# Mutating a minibinder against a glutathione S-transferase

The starting design was a helical, 90-residue minibinder with no well-defined position on its target, a glutathione S-transferase family protein from an uncultured Pseudomonas species. Every structure and binding outcome here was computed, not measured.

Target sequence: MQLLLNQTSPYARAVRVTALEAGFGERLELVWSDPWNEDARLLAANPANKVPVLITDEGIALSETLLICLHLHQLAGGGALTPAQLQLAGLGQGLIDATFATVIGRKYGGVAQDESVLGARRLAAIERLLTRLEETAALDAEDLDFGHYLAAVGLDYLSFRLPEIDWSARVRLVAFHRRLVARPSFSATTFQ

Starting binder: SEEEEEERLAYYLRRLRERRPFRFGELARLVMRVIRRGEMGEEDVEELREILEEGFADYPEEEVEEVFRELVRLLRTDIPDWVYLYYYNV

The two are predicted to dock like this:
Amino acid sequence: MQLLLNQTSPYARAVRVTALEAGFGERLELVWSDPWNEDARLLAANPANKVPVLITDEGIALSETLLICLHLHQLAGGGALTPAQLQLAGLGQGLIDATFATVIGRKYGGVAQDESVLGARRLAAIERLLTRLEETAALDAEDLDFGHYLAAVGLDYLSFRLPEIDWSARVRLVAFHRRLVARPSFSATTFQ
Amino acid sequence: SEEEEEERLAYYLRRLRERRPFRFGELARLVMRVIRRGEMGEEDVEELREILEEGFADYPEEEVEEVFRELVRLLRTDIPDWVYLYYYNV
């Protein structure tokens, strides 16, 4: 199966981590694609012009990070996810989304975008998401799933792109992040 | 040249982020505070020095001083574009 991705996408990293943790590392061919260049292969696979895209062995192109992660979970023989597991995945995705949107806003509009209506709302959402992640019992589950990977990628991406946001007082998140980023799947997919 | 100085600064900032992430976070908070306020006071200069001395404690003092002086110069003259590029390109 093939994964269309770029080097800096937290979404693509979450899919790569999920695949590696599920044992699909050698089955996953990486196809580097840049949405900003409007690559014809990417547009044919995903008309929304977004990475990641997973092309299954049957040739079906799957878009959207959560759907790709769910497919990989099912392909590995995983059972139905509980509402608590789905909640964790949603919180992790939300943290990635708010962080990514803040980054893009700054890239095209400068740091002053943080004070715009949407920029301020995204920064406030980051804080609320960090608080809710710190409170969720699912964070400490022994059996990891793609919800944990999304949350850890989100924390790592936040530190990578918005290092001025200090979450070091959230001791459960700090411990969780350290535990997850020490795994081979995370070491192999570090942000560059 | 200015281009060479920016490339050198980016190298040291990348090294700080990789090796001392909490010190890099302190630096980022200082930079954002200066950007939002629109000026860099003497207390900010003193804080910057402390962050860099601790973050690069295993580097020669003259290298750390060069990084310090370049950051003070940039933060006191024309902040926006290099800081923006740093967060996206380093």

Each mutant was built on the best design so far, the baseline, and compared with it. Residues are the binder's unless identified as the target's.

## 1. Positions 17 and 22

The first mutant changed R to I at position 17 (helix 1) and F to S at position 22 (helix 2), where no contacts could be assigned. With these mutations, the binder was predicted to hold the target less firmly. It remained unplaced, leaving the loss unexplained, and the baseline stood.

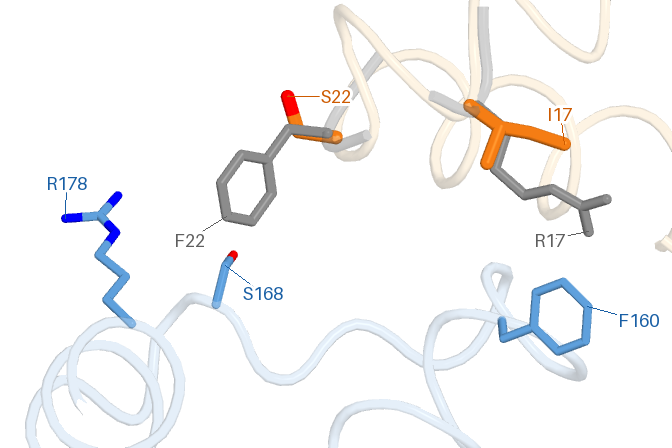
R17I and F22S with target F160, S168 and R178; old side chains are gray, new ones orange and target residues blue. In every panel, a dashed line is a polar contact in that particular model; the description keeps to bonds found in a majority of the models.

## 2. Positions 25 and 28

Next came G to A at position 25 and A to H at position 28, both in helix 2 and without known partners. In this binder, the pair reduced predicted binding and was dropped. No reliable pose emerged to show why.

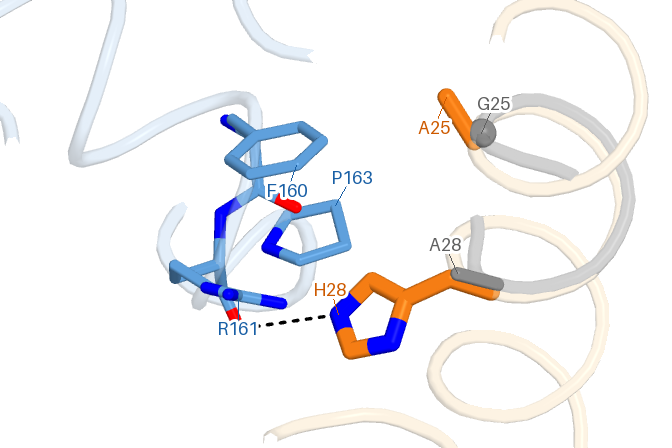
G25A and A28H with target F160, R161 and P163.

## 3. Positions 80 and 90

This mutant changed P to E at position 80 (helix 5) and V to I at position 90 (the C-terminus), neither with assignable contacts. By the model's reckoning, it was a stronger binder, and it became the baseline. A defined pose appeared, with I90 grazing target F160 and R161. E80 found no steady partner, although removing proline may have steadied its helix.

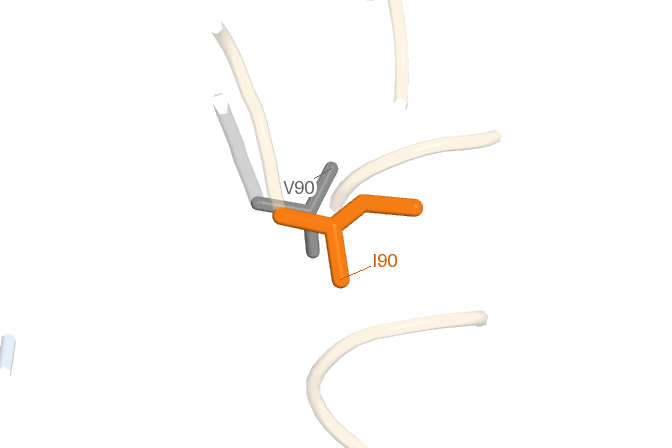
V90I, with no target residue near enough to draw.

## 4. Positions 29 and 87

The mutations were R to K at position 29 and Y to Q at position 87. R29, in helix 2, had rested on target E164; Y87, in helix 5, had packed against target V103 and R106, hydrogen-bonding to the latter. The modelled binder held the target less firmly and was set aside. Its pose became uncertain, perhaps because glutamine could not replace the ring's packing, though K29 may have contributed.

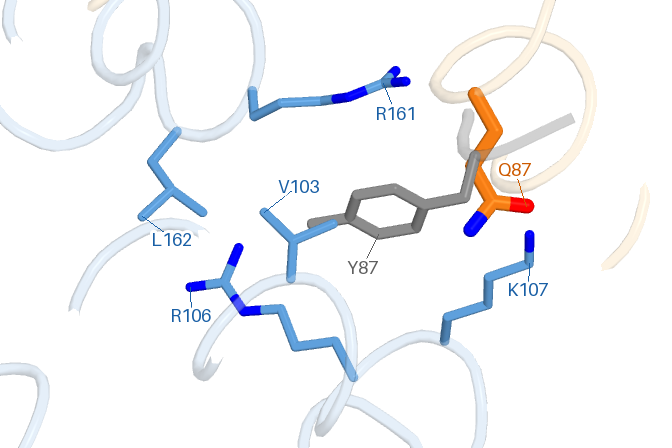
Y87Q with target V103, R106, K107 and R161.

## 5. Positions 24 and 29

Here F to R at position 24 accompanied R to K at position 29. The old helix 2 residues had lain against target P163 and E164, respectively. The pair sharply reduced predicted binding and was discarded. No dependable pose remained; a charged arginine probably suited the nonpolar proline surface poorly, but its effect was not isolated.

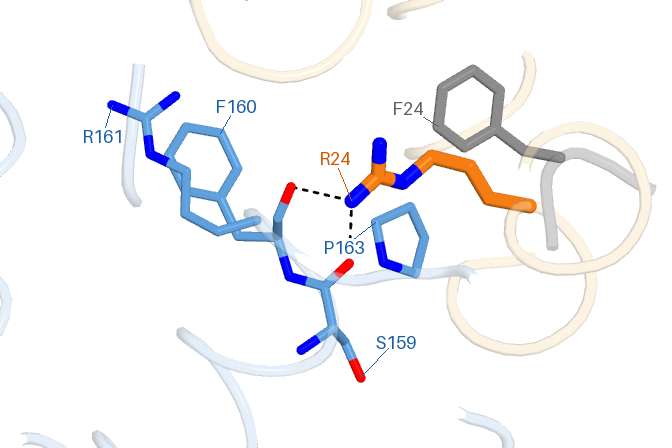
F24R with target F160, R161 and P163.

## 6. Positions 24 and 88

This mutant combined F to M at position 24, against target P163, with Y to E at position 88, a tail residue against target K107. It was computed to be a stronger binder and became the baseline. M24 preserved the nonpolar packing, while E88 added a salt bridge to target K107, a plausible source of the gain. V83 and Y84 also gained contacts, although Y86 left target P163.

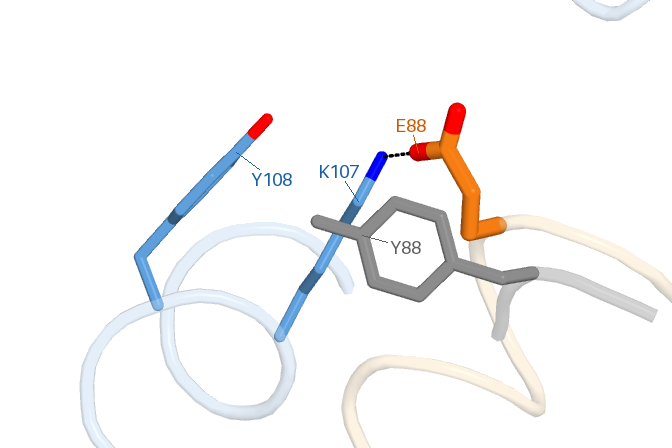
Y88E with target K107 and Y108.

## 7. Positions 14 and 79

The changes were R to K at position 14 (helix 1) and I to A at position 79 (helix 5), neither in steady contact. With both, the binder was predicted to hold more firmly, so they were kept. K14 only brushed target Q192, suggesting an indirect effect. Elsewhere, E80 and Y86 gained hydrogen bonds to the backbones of target V111 and F160, respectively, while V83 and Y84 lost some packing.

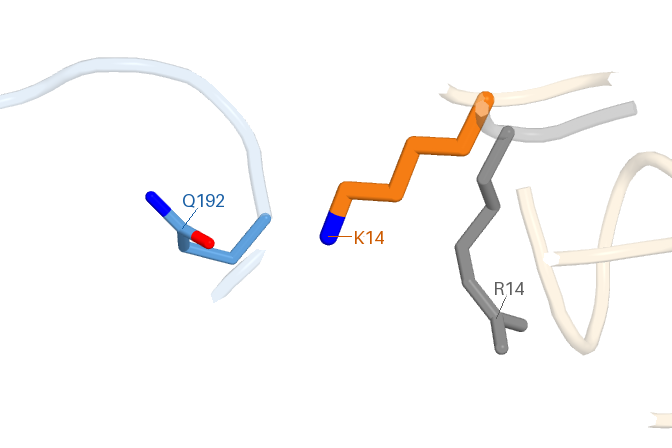
R14K with target Q192.

## 8. Positions 17 and 90

This mutant changed R to Q at position 17, which had packed against target F160, and I to R at position 90, which had skimmed target F160 and R161. The mutations reduced modelled binding and were dropped. Q17 actually added hydrogen bonds to the target backbone, so the contacts offered little explanation; R90 may have been repelled by target R161.

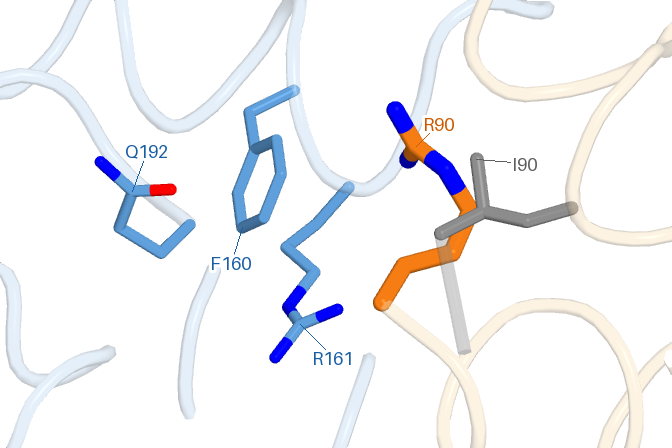
I90R with target F160, R161 and Q192.

## 9. Positions 25, 86 and 90

Here G to D at position 25 joined Y to L at position 86 and I to R at position 90. G25 and I90 had made glancing contacts; Y86, in helix 5, had hydrogen-bonded to the backbone of target F160 and packed against target R161 and P163. The model made this a far weaker binder, and the baseline stayed. The pose became unreliable, possibly through losing the tyrosine or placing an acid near target E164.

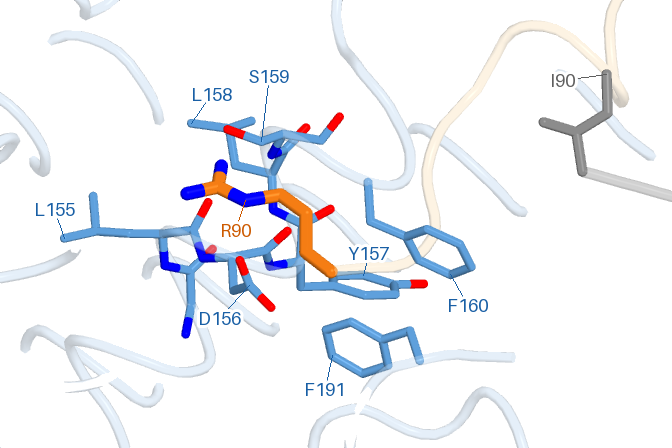
I90R with target residues G154 through F160, and F191.

## 10. Positions 60, 70 and 84

The mutations were P to E at position 60 (a loop), E to L at position 70 (helix 4) and Y to N at position 84 (helix 5). Only Y84 had reached the target, grazing its K107. With all three, the binder was expected to hold more firmly and became the baseline. The contacts were essentially unchanged and did not explain the gain.

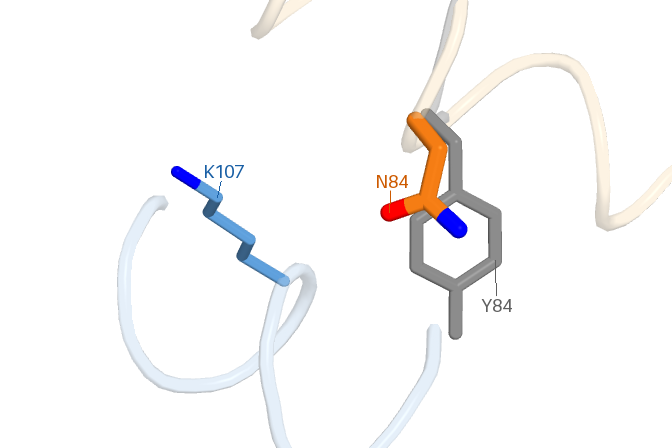
Y84N with target K107.

## 11. Positions 29 and 87

Next were R to I at position 29 and Y to W at position 87. R29 had hydrogen-bonded to the backbone of target E164, and Y87 to target R106 and R161. The pair greatly reduced predicted binding and was rejected. The binder could no longer be placed reliably, perhaps because isoleucine lacks a hydrogen-bonding side chain and tryptophan is bulkier than tyrosine, without its hydroxyl.

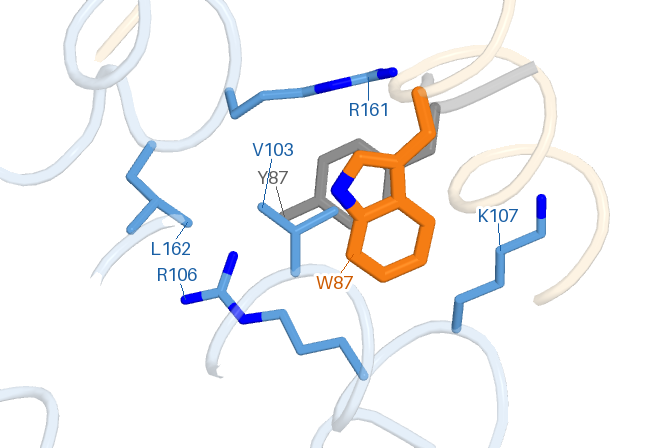
Y87W with target V103, R106, K107 and R161.

## 12. Positions 86, 87 and 90

This mutant changed Y to F at position 86, Y to G at position 87 and I to V at position 90. Both tyrosines had packed and hydrogen-bonded around target R161, which I90 brushed. It was computed to be a much weaker binder and was dropped. The pose shifted, bringing V90 onto target F100 and I104. F86 and G87 bonded to target R161 only through their backbones, suggesting that the tyrosine side chains had anchored the helix.

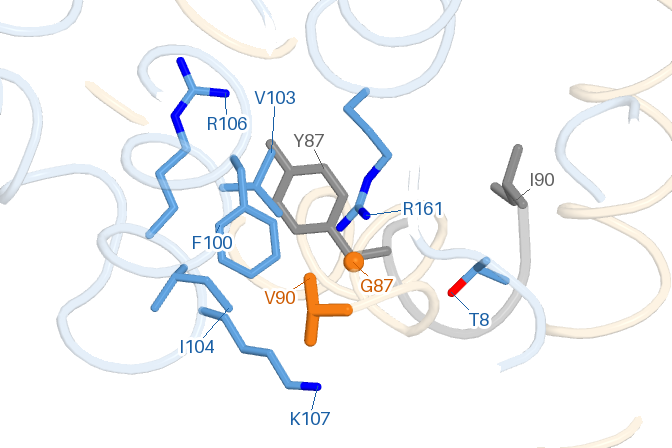
Y87G and I90V with target F100, I104, R106 and R161.

## 13. Positions 40 and 89

Two loop residues without steady contacts changed: M to L at position 40 and N to D at position 89. With these, the binder was predicted to hold about as firmly, so the baseline remained. D89 engaged target T8 and formed a salt bridge with target R161. Nearby contacts rearranged, and Y87 lost a backbone hydrogen bond to that arginine, possibly offsetting the gains.

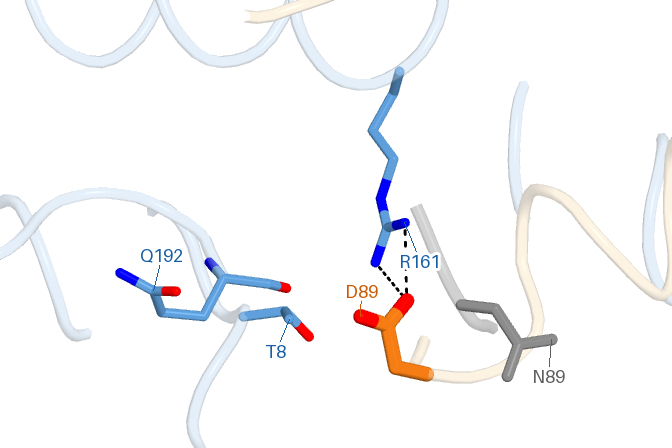
N89D with target T8, R161 and Q192.

## 14. Positions 20, 73, 85 and 89

Here N to D at position 89 came with R to A at position 20 (a loop), R to K at position 73 (helix 4) and L to V at position 85 (helix 5). None had touched the target steadily. Together they boosted predicted binding and were carried forward. D89 again paired with target R161, while V83 and Y87 settled against target K107 and E80 loosened from target V111. Since D89 had brought no net gain alongside L40, its new companions probably mattered.

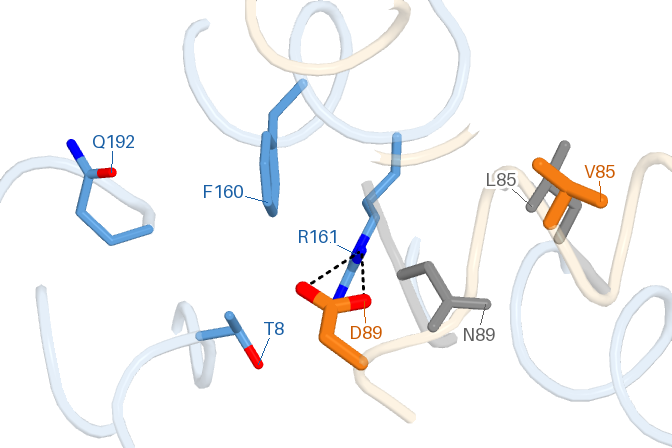
N89D and L85V with target T8, F160, R161 and Q192.

## 15. Positions 80 and 89

The mutations were E to F at position 80, which had grazed target G110 and V111, and D to S at position 89, the partner of target R161. By the model's reckoning, this was a weaker binder, and it was not kept. Neither new residue made steady contact, and R29 lost its hydrogen bond. Removing the salt bridge likely contributed.

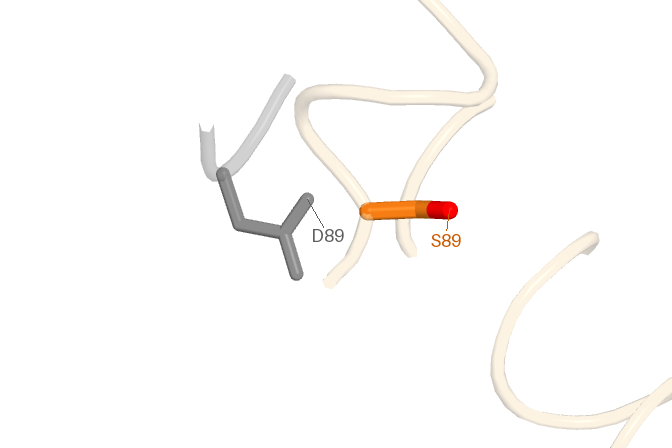
D89S, with no target residue near enough to draw.

## 16. Positions 18, 32, 86 and 88

This mutant changed E to G at position 18, M to A at position 32, Y to F at position 86 and E to L at position 88. E18, in helix 1, had no steady partner. M32, in helix 2, had packed against target V111 and E164, Y86 had bonded to target F160, and E88 by now only brushed target K107. The set sharply reduced computed binding and was discarded. A32 lost its packing, F86 its hydrogen bond, and R36 its salt bridge to target D114; these losses probably added up.

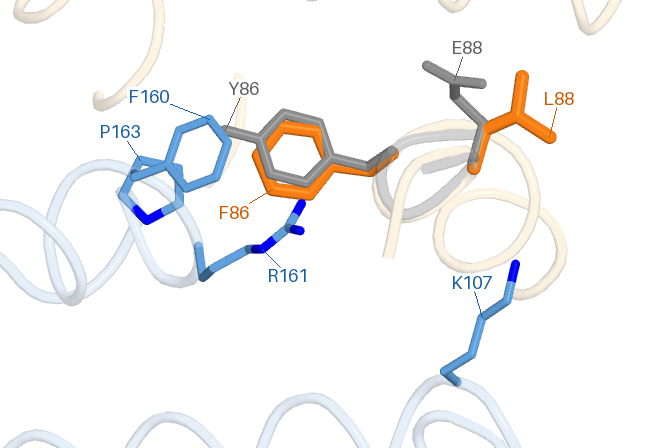
Y86F and E88L with target K107, F160, R161 and P163.

## 17. Positions 14, 18, 29 and 36

The changes were K to E at position 14, E to D at position 18, R to W at position 29 and R to K at position 36. K14 had skimmed target Q192 and E18 had no steady contact, while the helix 2 arginines had engaged target E164 and D114. The mutant was predicted to be a far weaker binder, and the baseline stood. It had no settled pose, plausibly because both arginines were gone.

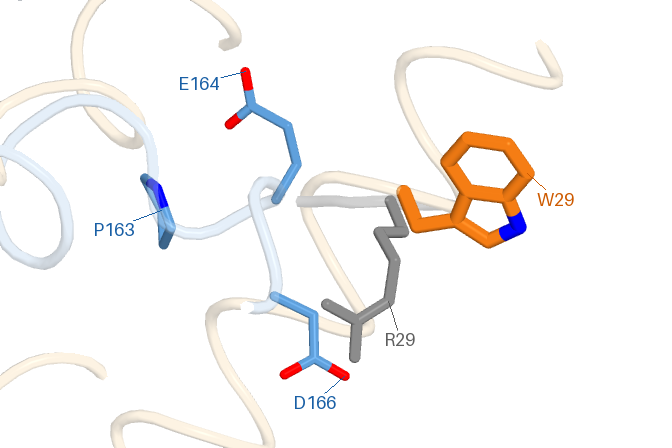
R29W with target P163, E164 and D166.

## 18. Positions 18 and 25

This mutant paired E to H at position 18, which had no steady contact, with G to F at position 25, which had grazed target P163 and E164. With both, the modelled binder held less firmly, so neither was kept. F25 packed against target E164 and D166, where covering carboxylates with a nonpolar ring may have been costly.

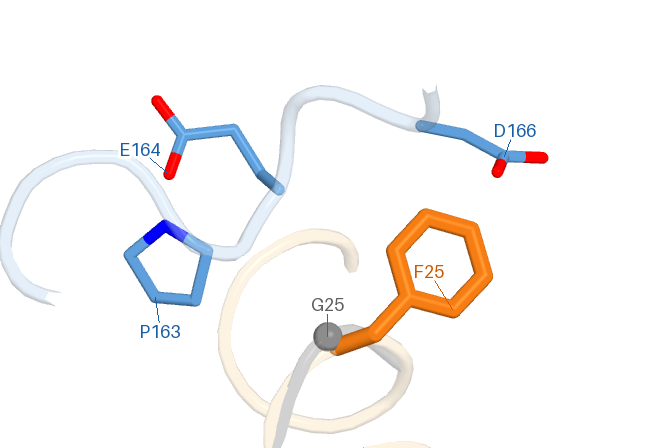
G25F with target P163, E164 and D166.

## What this target wants from a binder

The best design was mutant 14, with a confidently modelled interface and far better predicted binding than the start.

Final binder: SEEEEEERLAYYLKRLRERAPFRMGELARLVMRVIRRGEMGEEDVEELREILEEGFADYEEEEVEEVFRLLVKLLRTDAEDWVNVYYEDI

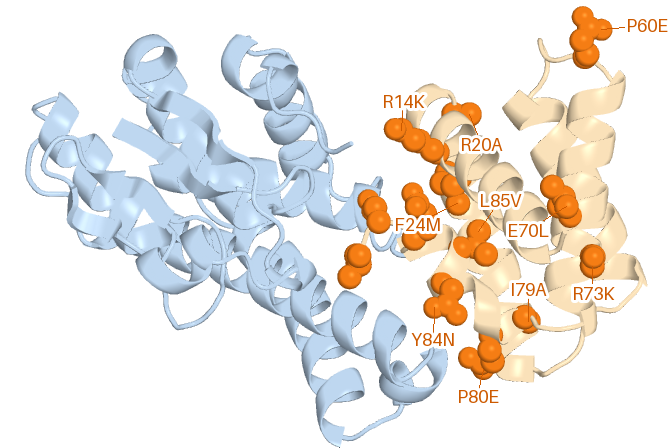
The final complex, with the target pale blue, the binder pale orange and side chains that differ from the start as orange spheres.

The predictions favored an interface carried mainly by helices 2 and 5. On helix 5, tyrosines supplied both rings and hydroxyls: Y86 packed against target R161 and P163 and bonded to the backbone of target F160, while Y87 lay among target V103, R106, K107 and R161. In the tail, acidic D89 paired with target R161, and nonpolar I90 rested on target K107, Y108 and R161.

On helix 2, the favored pattern was nonpolar M24, A28, M32 and I35 across target P163, E164 and V111, with R29 bonding to the backbone of target E164 and R36 pairing with target D114. R17 added packing against target F160.

The predictions argued against replacing either tyrosine or R29, putting a charge at position 24, enlarging G25, trimming M32 or ending in arginine. Because every mutant carried several mutations, these preferences remained inferences about individual positions.